# Redesigning an antibody Fv against a Geoglobus HMA domain-containing protein

Target sequence (residues cited without a prefix): MRVKLELSGLTCHGCMMTVKNVLTKEGAKVVSIDLRSAEIEVDGDVERYIKAIERFGYSAKVVEASEP

Starting Fv (heavy chain H: and light chain L:, each numbered sequentially): VH: EVQLVQSGAEVKKPGSSVKVSCKASGYTDTPPFVHWVRQAPGQGLEWIGYINTYDDSTKYAQKFQGRVTLTSDKSTSTAYMELSSLRSEDTAVYYCARLGFGLLAWAVWGQGTTVTVSS VL: DIQMTQSPSSLSASVGDRVTITCRASEHDDIGLSWYQQKPGKVPKLLIYNADDLAEGVPSRFSGSGSGTDFTLTISSLQPEDVATYYCQHFENSHSTFGQGTRLEIK

Predicted structure:
């Protein structure tokens, strides 16, 4: 399943890399990412990835979900 | 490379306040969180809180709620920690720290500021 | 809140020994788990992040391992300059927790 997340609180490339590394460590495949959004391929419940991002001071919400 | 330079040692009386500065020098492309940690003599590390210097939002450890205030001055790239109602138990070295690039860990530390609260 | 428990609280070993320090988290923490070295009179230095990733400039004799709640810092061949106190850390945005520290000395 491909999911597009809207990201908030990212102010730098290091912030973006932190979010990328968090998502990757949780098991998502990061297709693309910038300061405002990420596209990920995931299996199962997307809420886990949102909670992981929020754990590190950022915000995320699902804005699109589709099958690849 | 980023360096964090802290203000000098302080000797304070119980009941007073202390304000420690932490100035960033050099360019950084890392999250703008400045964390504060202290270490009493012979003891371990204790987290105090952080400030996001981009929007000045803060979070404090519950032990320090009501006594600590974290602020920043963007024009000087300086973060501040003020601790009030000082007691002898607040005698410690106080550190500021920042996350490393893409890391979930503190790769950049200030040199530490010794605060002594004498009765 | 996640509690971090280190063991041993102190240990003494000879140069060349393999040294193992453990850290137990009260909850799962493989993302926010890091290890710091603090030599006497010095500021803490990051050794390991993400449980097993070596920080820049850290000698390869240091390694981290573990997942779930049990984590290990290993020094494959102890050197004299490794005399320090070692801390594990759980980090997340809302707070950070350190283990109580492990003091390592040379016999």
């Amino acid at each position: 399943m491909r999911v597009k997340l809207e990201l908030s609180g990212l102010t730098c490339h290091g912030c973006m890399m932190t979010v990328k590394n968090v998502l990757t460590k949780e098991g998502a495949k990061v297709v693309s990412i910038d300061l405002r959004s990420a596209e990920i391929e995931v299996d199962g419940d997307v809420e886990r990835y949102i909670k992981a991002i929020e754990r590190f001071g950022y915000s995320a919400k699902v804005v699109e979900a589709s099958e690849p | 490379e980023v360096q964090l330079v802290q203000s000098g040692a302080e000797v304070k009386k119980p009941g007073s306040s202390v304000k420690v500065s932490c100035k960033a020098s050099g360019y950084t492309d890392t999250p703008p969180f400045v964390h504060w940690v202290r270490q009493a003599p012979g003891q371990g590390l204790e987290w105090i809180g952080y400030i996001n210097t981009y929007d000045d939002s803060t979070k404090y450890a519950q032990k320090f709620q009501g006594r600590v205030t974290l602020t920043s001055d963007k024009s000087t790239s300086t973060a501040y920690m003020e601790l009030s109602s000082l007691r002898s138990e607040d005698t410690a070295v106080y550190y500021c720290a920042r996350l490393g690039f893409g890391l979930l860990a503190w790769a950049v530390w200030g040199q530490g500021t010794t605060v002594t609260v004498s009765s | 809140d996640i509690q971090m428990t280190q063991s041993p609280s102190s240990l003494s070993a000879s140069v060349g020994d393999r040294v193992t320090i453990t850290c137990r988290a009260s909850e799962h923490d493989d993302i926010g788990l890091s290890w710091y070295q603090q030599k006497p009179g010095k500021v803490p230095k990051l050794l390991i992040y993400n449980a097993d990733d070596l920080a820049e400039g850290v000698p390869s004799r240091f390694s981290g391992s573990g997942s779930g709640t049990d984590f290990t810092l290993t020094i494959s061949s102890l050197q004299p300059e490794d005399v320090a106190t070692y801390y594990c850390q759980h980090f997340e945005n809302s707070h950070s927790t350190f283990g109580q520290g492990t003091r390592l000395e040379i016999k």

All structures and outcomes here are computed predictions, not measurements.

## The CDR-H1 side and the light-chain loops

Problem: H:Pro31 rests against target Gly14 and Cys15, while L:Asn50 grazes Lys25. Do H:Pro31Met and L:Asn50Gln together do anything to predicted binding?

Solution: Yes, they weaken it, and the starting design stays. The model cannot place the complex reliably, so neither swap can be singled out.

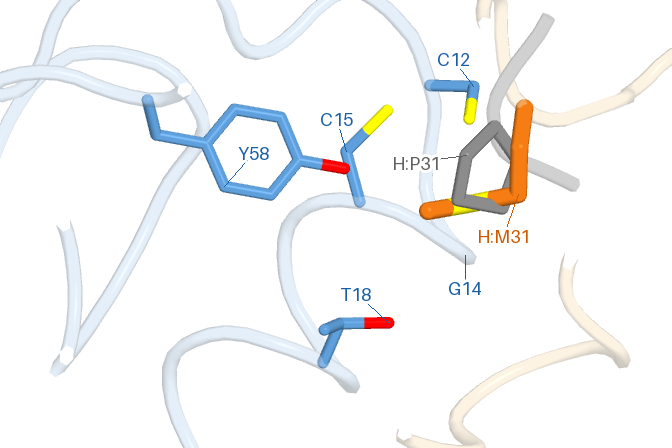
H:Pro31Met near target Cys12, Gly14, Cys15, Thr18 and Tyr58, with the old side chain gray, the new one orange and target residues blue. Each close-up shows one of several predicted models, with close polar atoms joined by dashes; some don't hold up in repeat predictions, and the text doesn't count them.

Problem: L:Asn93 touches target Phe56 and makes a backbone-to-backbone hydrogen bond with Arg55. With L:Asn93Ala, would the modelled complex be more or less stable?

Solution: More stable, and this becomes the best design so far. Alanine keeps both contacts. Perhaps the polar amide was costly to hold beside a greasy ring.

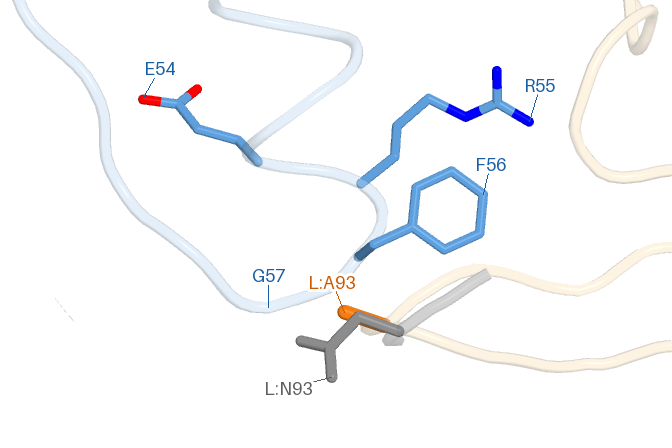
L:Asn93Ala beside target Glu54, Arg55, Phe56 and Gly57.

Problem: H:Tyr54 leans on target Thr11. Is H:Tyr54Phe a predicted upgrade over the best design so far?

Solution: No, it's a sideways move, and tyrosine stays. Phenylalanine also meets Thr11, suggesting that the hydroxyl adds little.

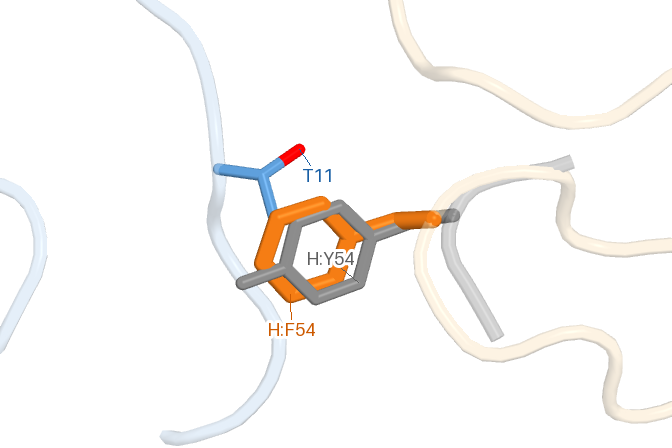
H:Tyr54Phe beside target Thr11.

Problem: H:Pro31 contacts target Cys15, and L:Asp52 forms a salt bridge with Lys25. Do H:Pro31Phe and L:Asp52Glu cost us any predicted binding?

Solution: Yes, binding is lost, and both are dropped. Again no reliable pose emerges. Proline may usefully stiffen CDR-H1, but both of its replacements came with a second swap.

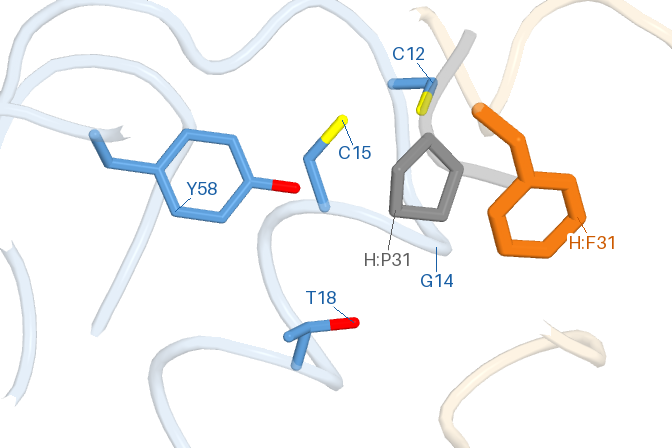
H:Pro31Phe near target Cys12, Gly14, Cys15, Thr18 and Tyr58.

## Around the target's His13–Asn21 stretch and Phe56

Problem: The backbone of H:Gly102 hydrogen-bonds to target Asn21, while L:Ala93 holds Arg55 and Phe56. Does combining H:Gly102Ser with L:Ala93Asp enhance predicted binding?

Solution: No, it reduces binding, so neither is kept. Serine retains the bond and reaches Met17. Aspartate loses alanine's contacts and only brushes Glu54 and Arg55, while L:Glu92 loses its packing against Arg55. Repulsion from Glu54 is plausible, though either swap could be responsible.

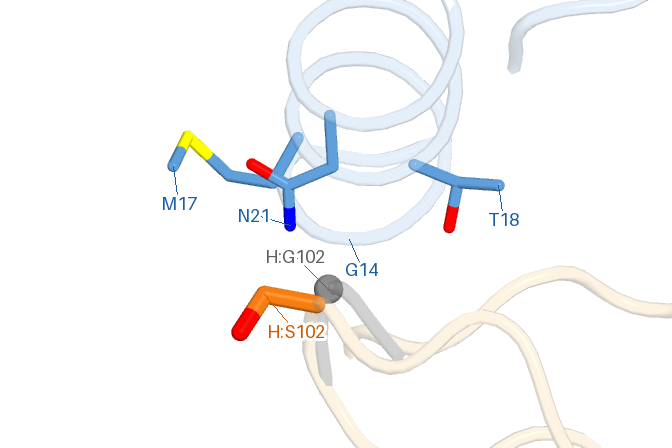
H:Gly102Ser among target Gly14, Met17, Thr18 and Asn21.

Problem: H:Gly102 meets target Asn21 through its backbone. Does H:Gly102Lys alone impair predicted binding?

Solution: Yes, binding is impaired, and glycine stays. The bond survives, but lysine now lies against Met17 and H:Phe101 loses that contact. A long, charged side chain may displace a better partner for methionine.

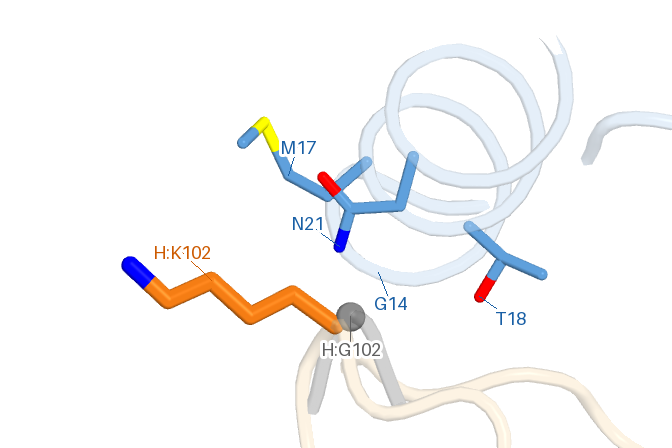
H:Gly102Lys among target Gly14, Met17, Thr18 and Asn21.

Problem: H:Thr30 skims target Cys12, Gly14 and Cys15. Does H:Thr30Leu do anything to predicted binding?

Solution: Not really, it's neutral and is not kept. Leucine merely grazes Cys12, so this position seems peripheral.

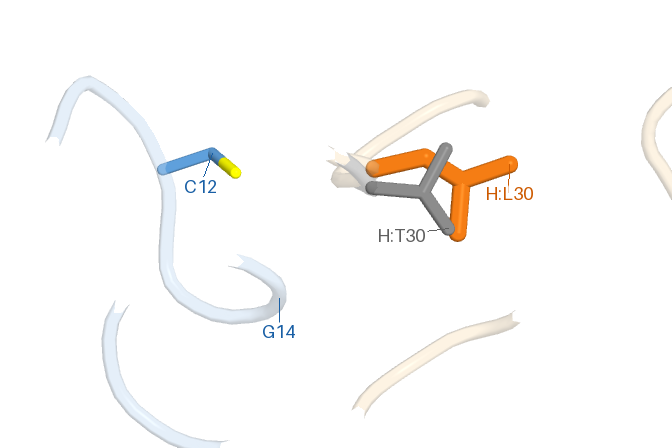
H:Thr30Leu near target Cys12 and Gly14.

Problem: H:Phe101 covers target His13, Gly14 and Met17. Would H:Phe101Tyr make the modelled complex more or less stable?

Solution: About equally stable, so phenylalanine stays. Tyrosine keeps those contacts and adds a hydrogen bond to His13, which may only replace one with water.

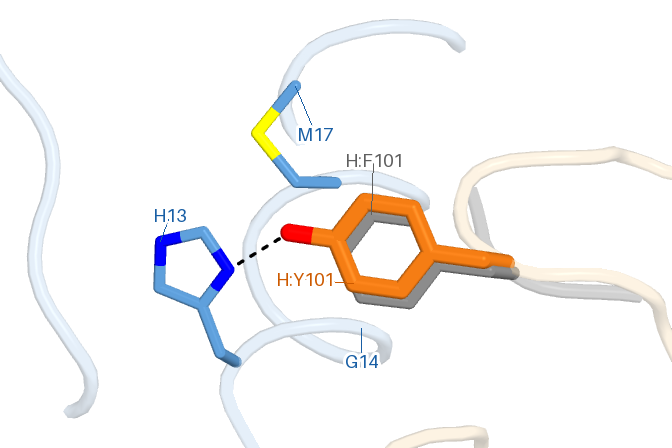
H:Phe101Tyr against target His13, Gly14 and Met17.

Problem: H:Leu103 lightly touches target Thr18, and H:Leu104 nestles against Thr18, Val22 and Phe56. Is H:Leu103Thr with H:Leu104Trp a predicted upgrade?

Solution: No, it's a sideways move, and both leucines stay. Threonine still just brushes Thr18, while tryptophan trades Val22 for Tyr58. Elsewhere, H:Asp29 gains a hydrogen bond to His13 and L:Asp53 a salt bridge to Lys25. Gains and losses may cancel.

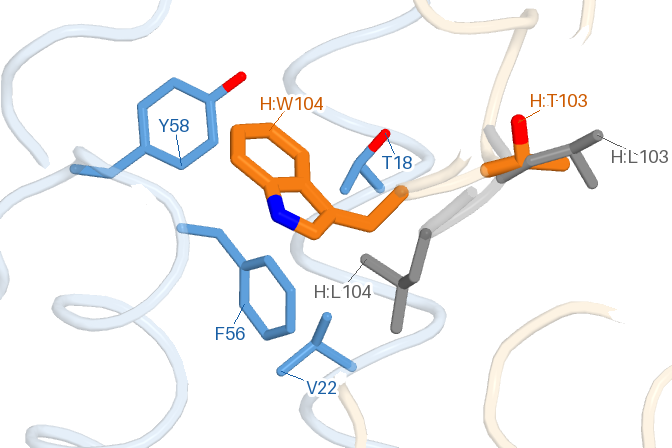
H:Leu104Trp and H:Leu103Thr near target Thr18, Val22, Phe56 and Tyr58.

Problem: L:Ala93 bonds to the backbone of target Arg55 and touches Phe56. Does L:Ala93Tyr cost us any predicted binding?

Solution: No cost; binding holds, but without a gain alanine stays. Tyrosine preserves the bond and spreads over Arg55, Phe56 and Gly57. The backbone bond probably matters more than side-chain size.

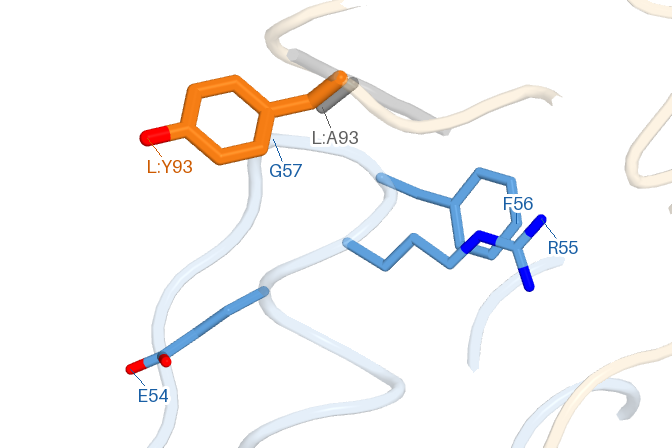
L:Ala93Tyr beside target Glu54, Arg55, Phe56 and Gly57.

Problem: H:Asp29 sits against target His13, hydrogen-bonds to its backbone, and makes a backbone-to-backbone bond with Gly14. Does H:Asp29Phe enhance predicted binding?

Solution: No, it reduces binding and is dropped. Of those contacts, only the Gly14 bond remains. Aspartate can accept hydrogen bonds from exposed backbone at the start of a helix, a likely role here that phenylalanine cannot fill.

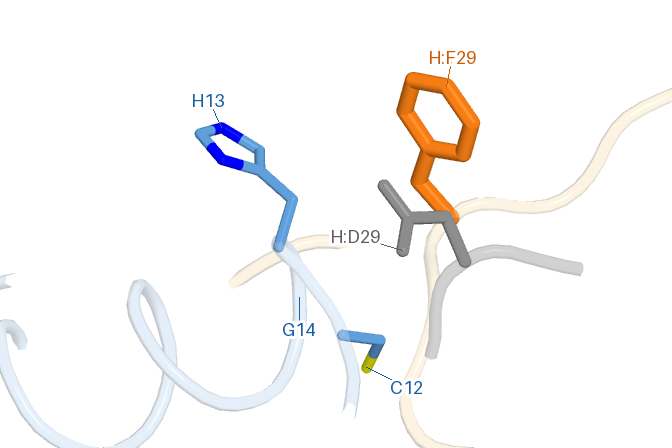
H:Asp29Phe near target Cys12, His13 and Gly14.

Problem: H:Asp29 engages target His13 and Gly14, whereas L:Ala55 has no lasting target contact. Does H:Asp29Phe paired with L:Ala55His impair predicted binding?

Solution: Yes, binding is impaired, and neither is kept. The His13 contacts vanish again, and the new histidine finds no steady partner. H:Asp29Phe is the likely cause, since it does harm alone.

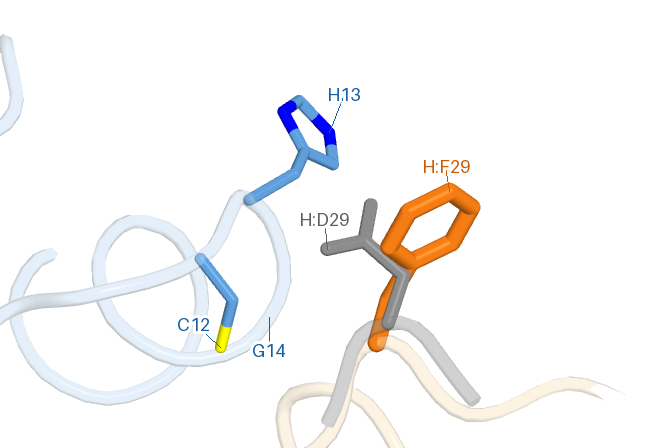
H:Asp29Phe, from the paired design, near target Cys12, His13 and Gly14.

## CDR-H3 and CDR-L2 along the target helix

Problem: H:Gly102 offers target Asn21 only a backbone hydrogen bond. Does H:Gly102Pro do anything to predicted binding?

Solution: Yes, it strengthens it, and proline joins L:Asn93Ala in the best design so far. The bond persists as the loop resettles: H:Leu103 gains Gly14, H:Phe101 leaves His13 and Gly14, and H:Leu104 leaves Thr18. Proline may fix a favorable loop shape without pressing on Met17 as serine and lysine do.

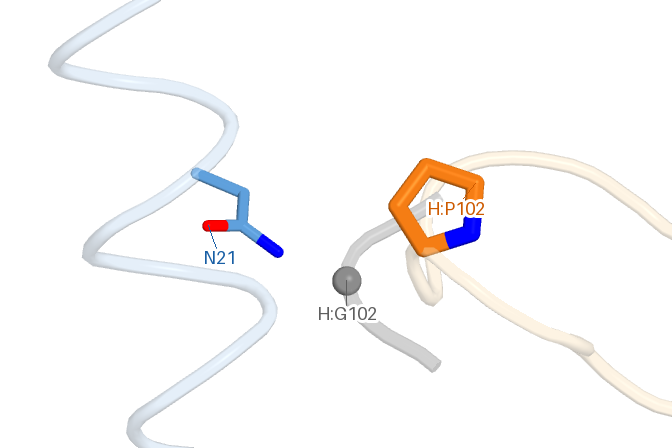
H:Gly102Pro beside target Asn21, with the old binder laid onto the new pose.

Problem: H:Leu103 now lies against target Gly14, Met17 and Thr18, with a backbone hydrogen bond to Thr18. Would H:Leu103Ala leave the modelled complex more or less stable?

Solution: Much less stable, so leucine stays. Alanine touches only Thr18 and loses the bond, and L:Ile31 and L:Phe91 lose contacts with Arg55. Leucine appears to have become an anchor in the resettled loop. Threonine was tolerated earlier, alongside H:Leu104Trp, when this position hardly reached the target.

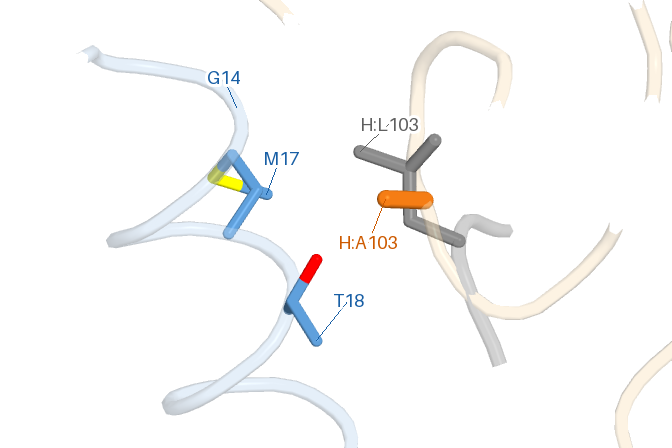
H:Leu103Ala facing target Gly14, Met17 and Thr18.

Problem: H:Ala107 makes no steady target contact, and L:Asn50 rests on target Lys25. Is H:Ala107Gly with L:Asn50Ile a predicted upgrade?

Solution: Yes, it's an upgrade, and both enter the best design so far. Glycine has no lasting contact either, and isoleucine stays on Lys25. L:Gly32 gains a backbone hydrogen bond to Arg55, while L:Ala93 lets go of Phe56. Isoleucine may suit lysine's hydrocarbon stem, or glycine may relax CDR-H3; the credit cannot be divided.

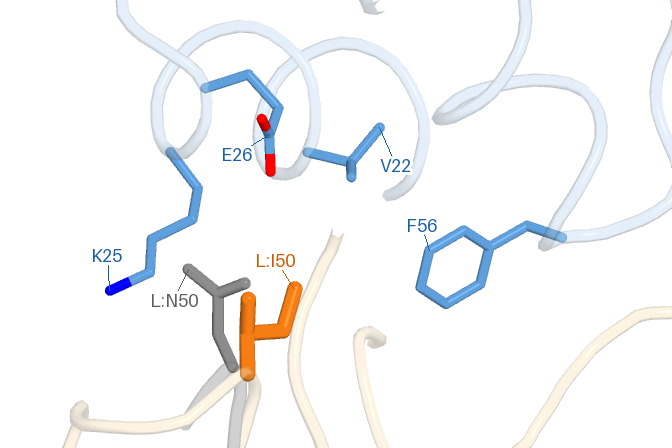
L:Asn50Ile near target Val22, Lys25, Glu26 and Phe56.

Problem: H:Leu104 now contacts target Thr18, Asn21, Val22 and Phe56. Does H:Leu104Val cost us any predicted binding?

Solution: No cost; binding holds, though leucine is retained. Valine reaches only Phe56, suggesting that the other contacts are dispensable.

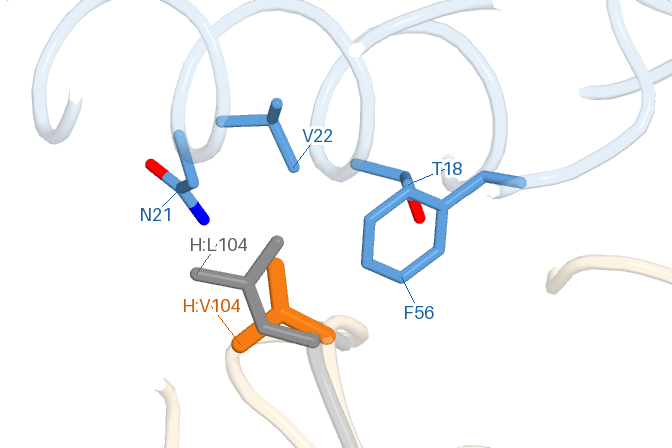
H:Leu104Val facing target Thr18, Asn21, Val22 and Phe56.

Problem: L:Asp53 lies against target Lys25 and forms a salt bridge with it. Does L:Asp53Glu enhance predicted binding?

Solution: No, binding is essentially unaltered, and aspartate stays. Glutamate makes the same contacts, probably because flexible lysine can meet either acid.

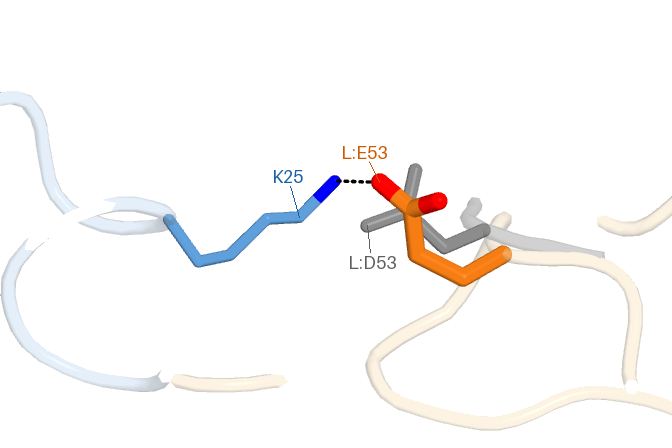
L:Asp53Glu beside target Lys25.

Problem: H:Leu104 sits among target Thr18, Asn21, Val22 and Phe56. Does H:Leu104Tyr impair predicted binding?

Solution: Yes, severely, and leucine stays. Tyrosine keeps Asn21 and Phe56 but loses Thr18 and Val22. That does not explain the drop, since valine loses them too. Nor does size alone, as tryptophan was tolerated in an earlier paired design. The hydroxyl may be poorly accommodated.

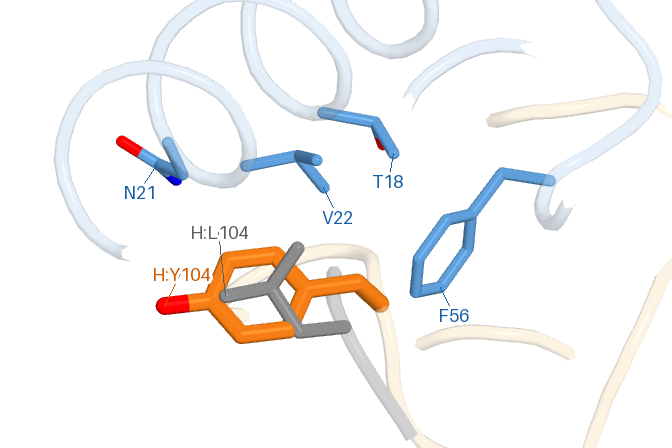
H:Leu104Tyr facing target Thr18, Asn21, Val22 and Phe56.

## The whole interface

The best design overall carries H:Gly102Pro, H:Ala107Gly, L:Asn50Ile and L:Asn93Ala. It is predicted to bind far better than the start, with a confidently modelled interface.

Final sequence: VH: EVQLVQSGAEVKKPGSSVKVSCKASGYTDTPPFVHWVRQAPGQGLEWIGYINTYDDSTKYAQKFQGRVTLTSDKSTSTAYMELSSLRSEDTAVYYCARLGFPLLAWGVWGQGTTVTVSS VL: DIQMTQSPSSLSASVGDRVTITCRASEHDDIGLSWYQQKPGKVPKLLIYIADDLAEGVPSRFSGSGSGTDFTLTISSLQPEDVATYYCQHFEASHSTFGQGTRLEIK

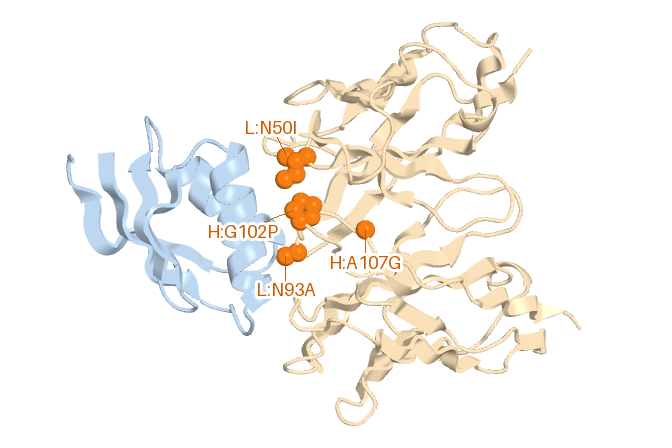
The final complex, with the target pale blue, the binder pale orange and side chains that differ from the start as orange spheres.

Along the target's His13–Val22 helix, the predictions favor a hydrogen-bond acceptor at H:Asp29 for the His13 backbone, an aromatic ring at H:Phe101 over Met17, and rigid H:Pro102 at Asn21. Beside that proline, they favor the full hydrophobic side chain of H:Leu103 across Gly14, Met17 and Thr18. H:Leu104 covers Phe56, where valine also serves.

On the light chain, they favor surrounding target Lys25 with the acids L:Asp52 and L:Asp53 and, less certainly, nonpolar L:Ile50. Target Arg55 is held by a salt bridge from L:Asp29 and backbone bonds from L:Gly32, L:Phe91 and L:Ala93, where alanine or tyrosine fares better than the original asparagine.

The predictions argue against phenylalanine in place of H:Asp29, lysine in place of H:Pro102, alanine in place of H:Leu103 and tyrosine in place of H:Leu104. Replacing H:Pro31 or putting aspartate at L:Ala93 also looks risky, although those swaps were tested only in pairs.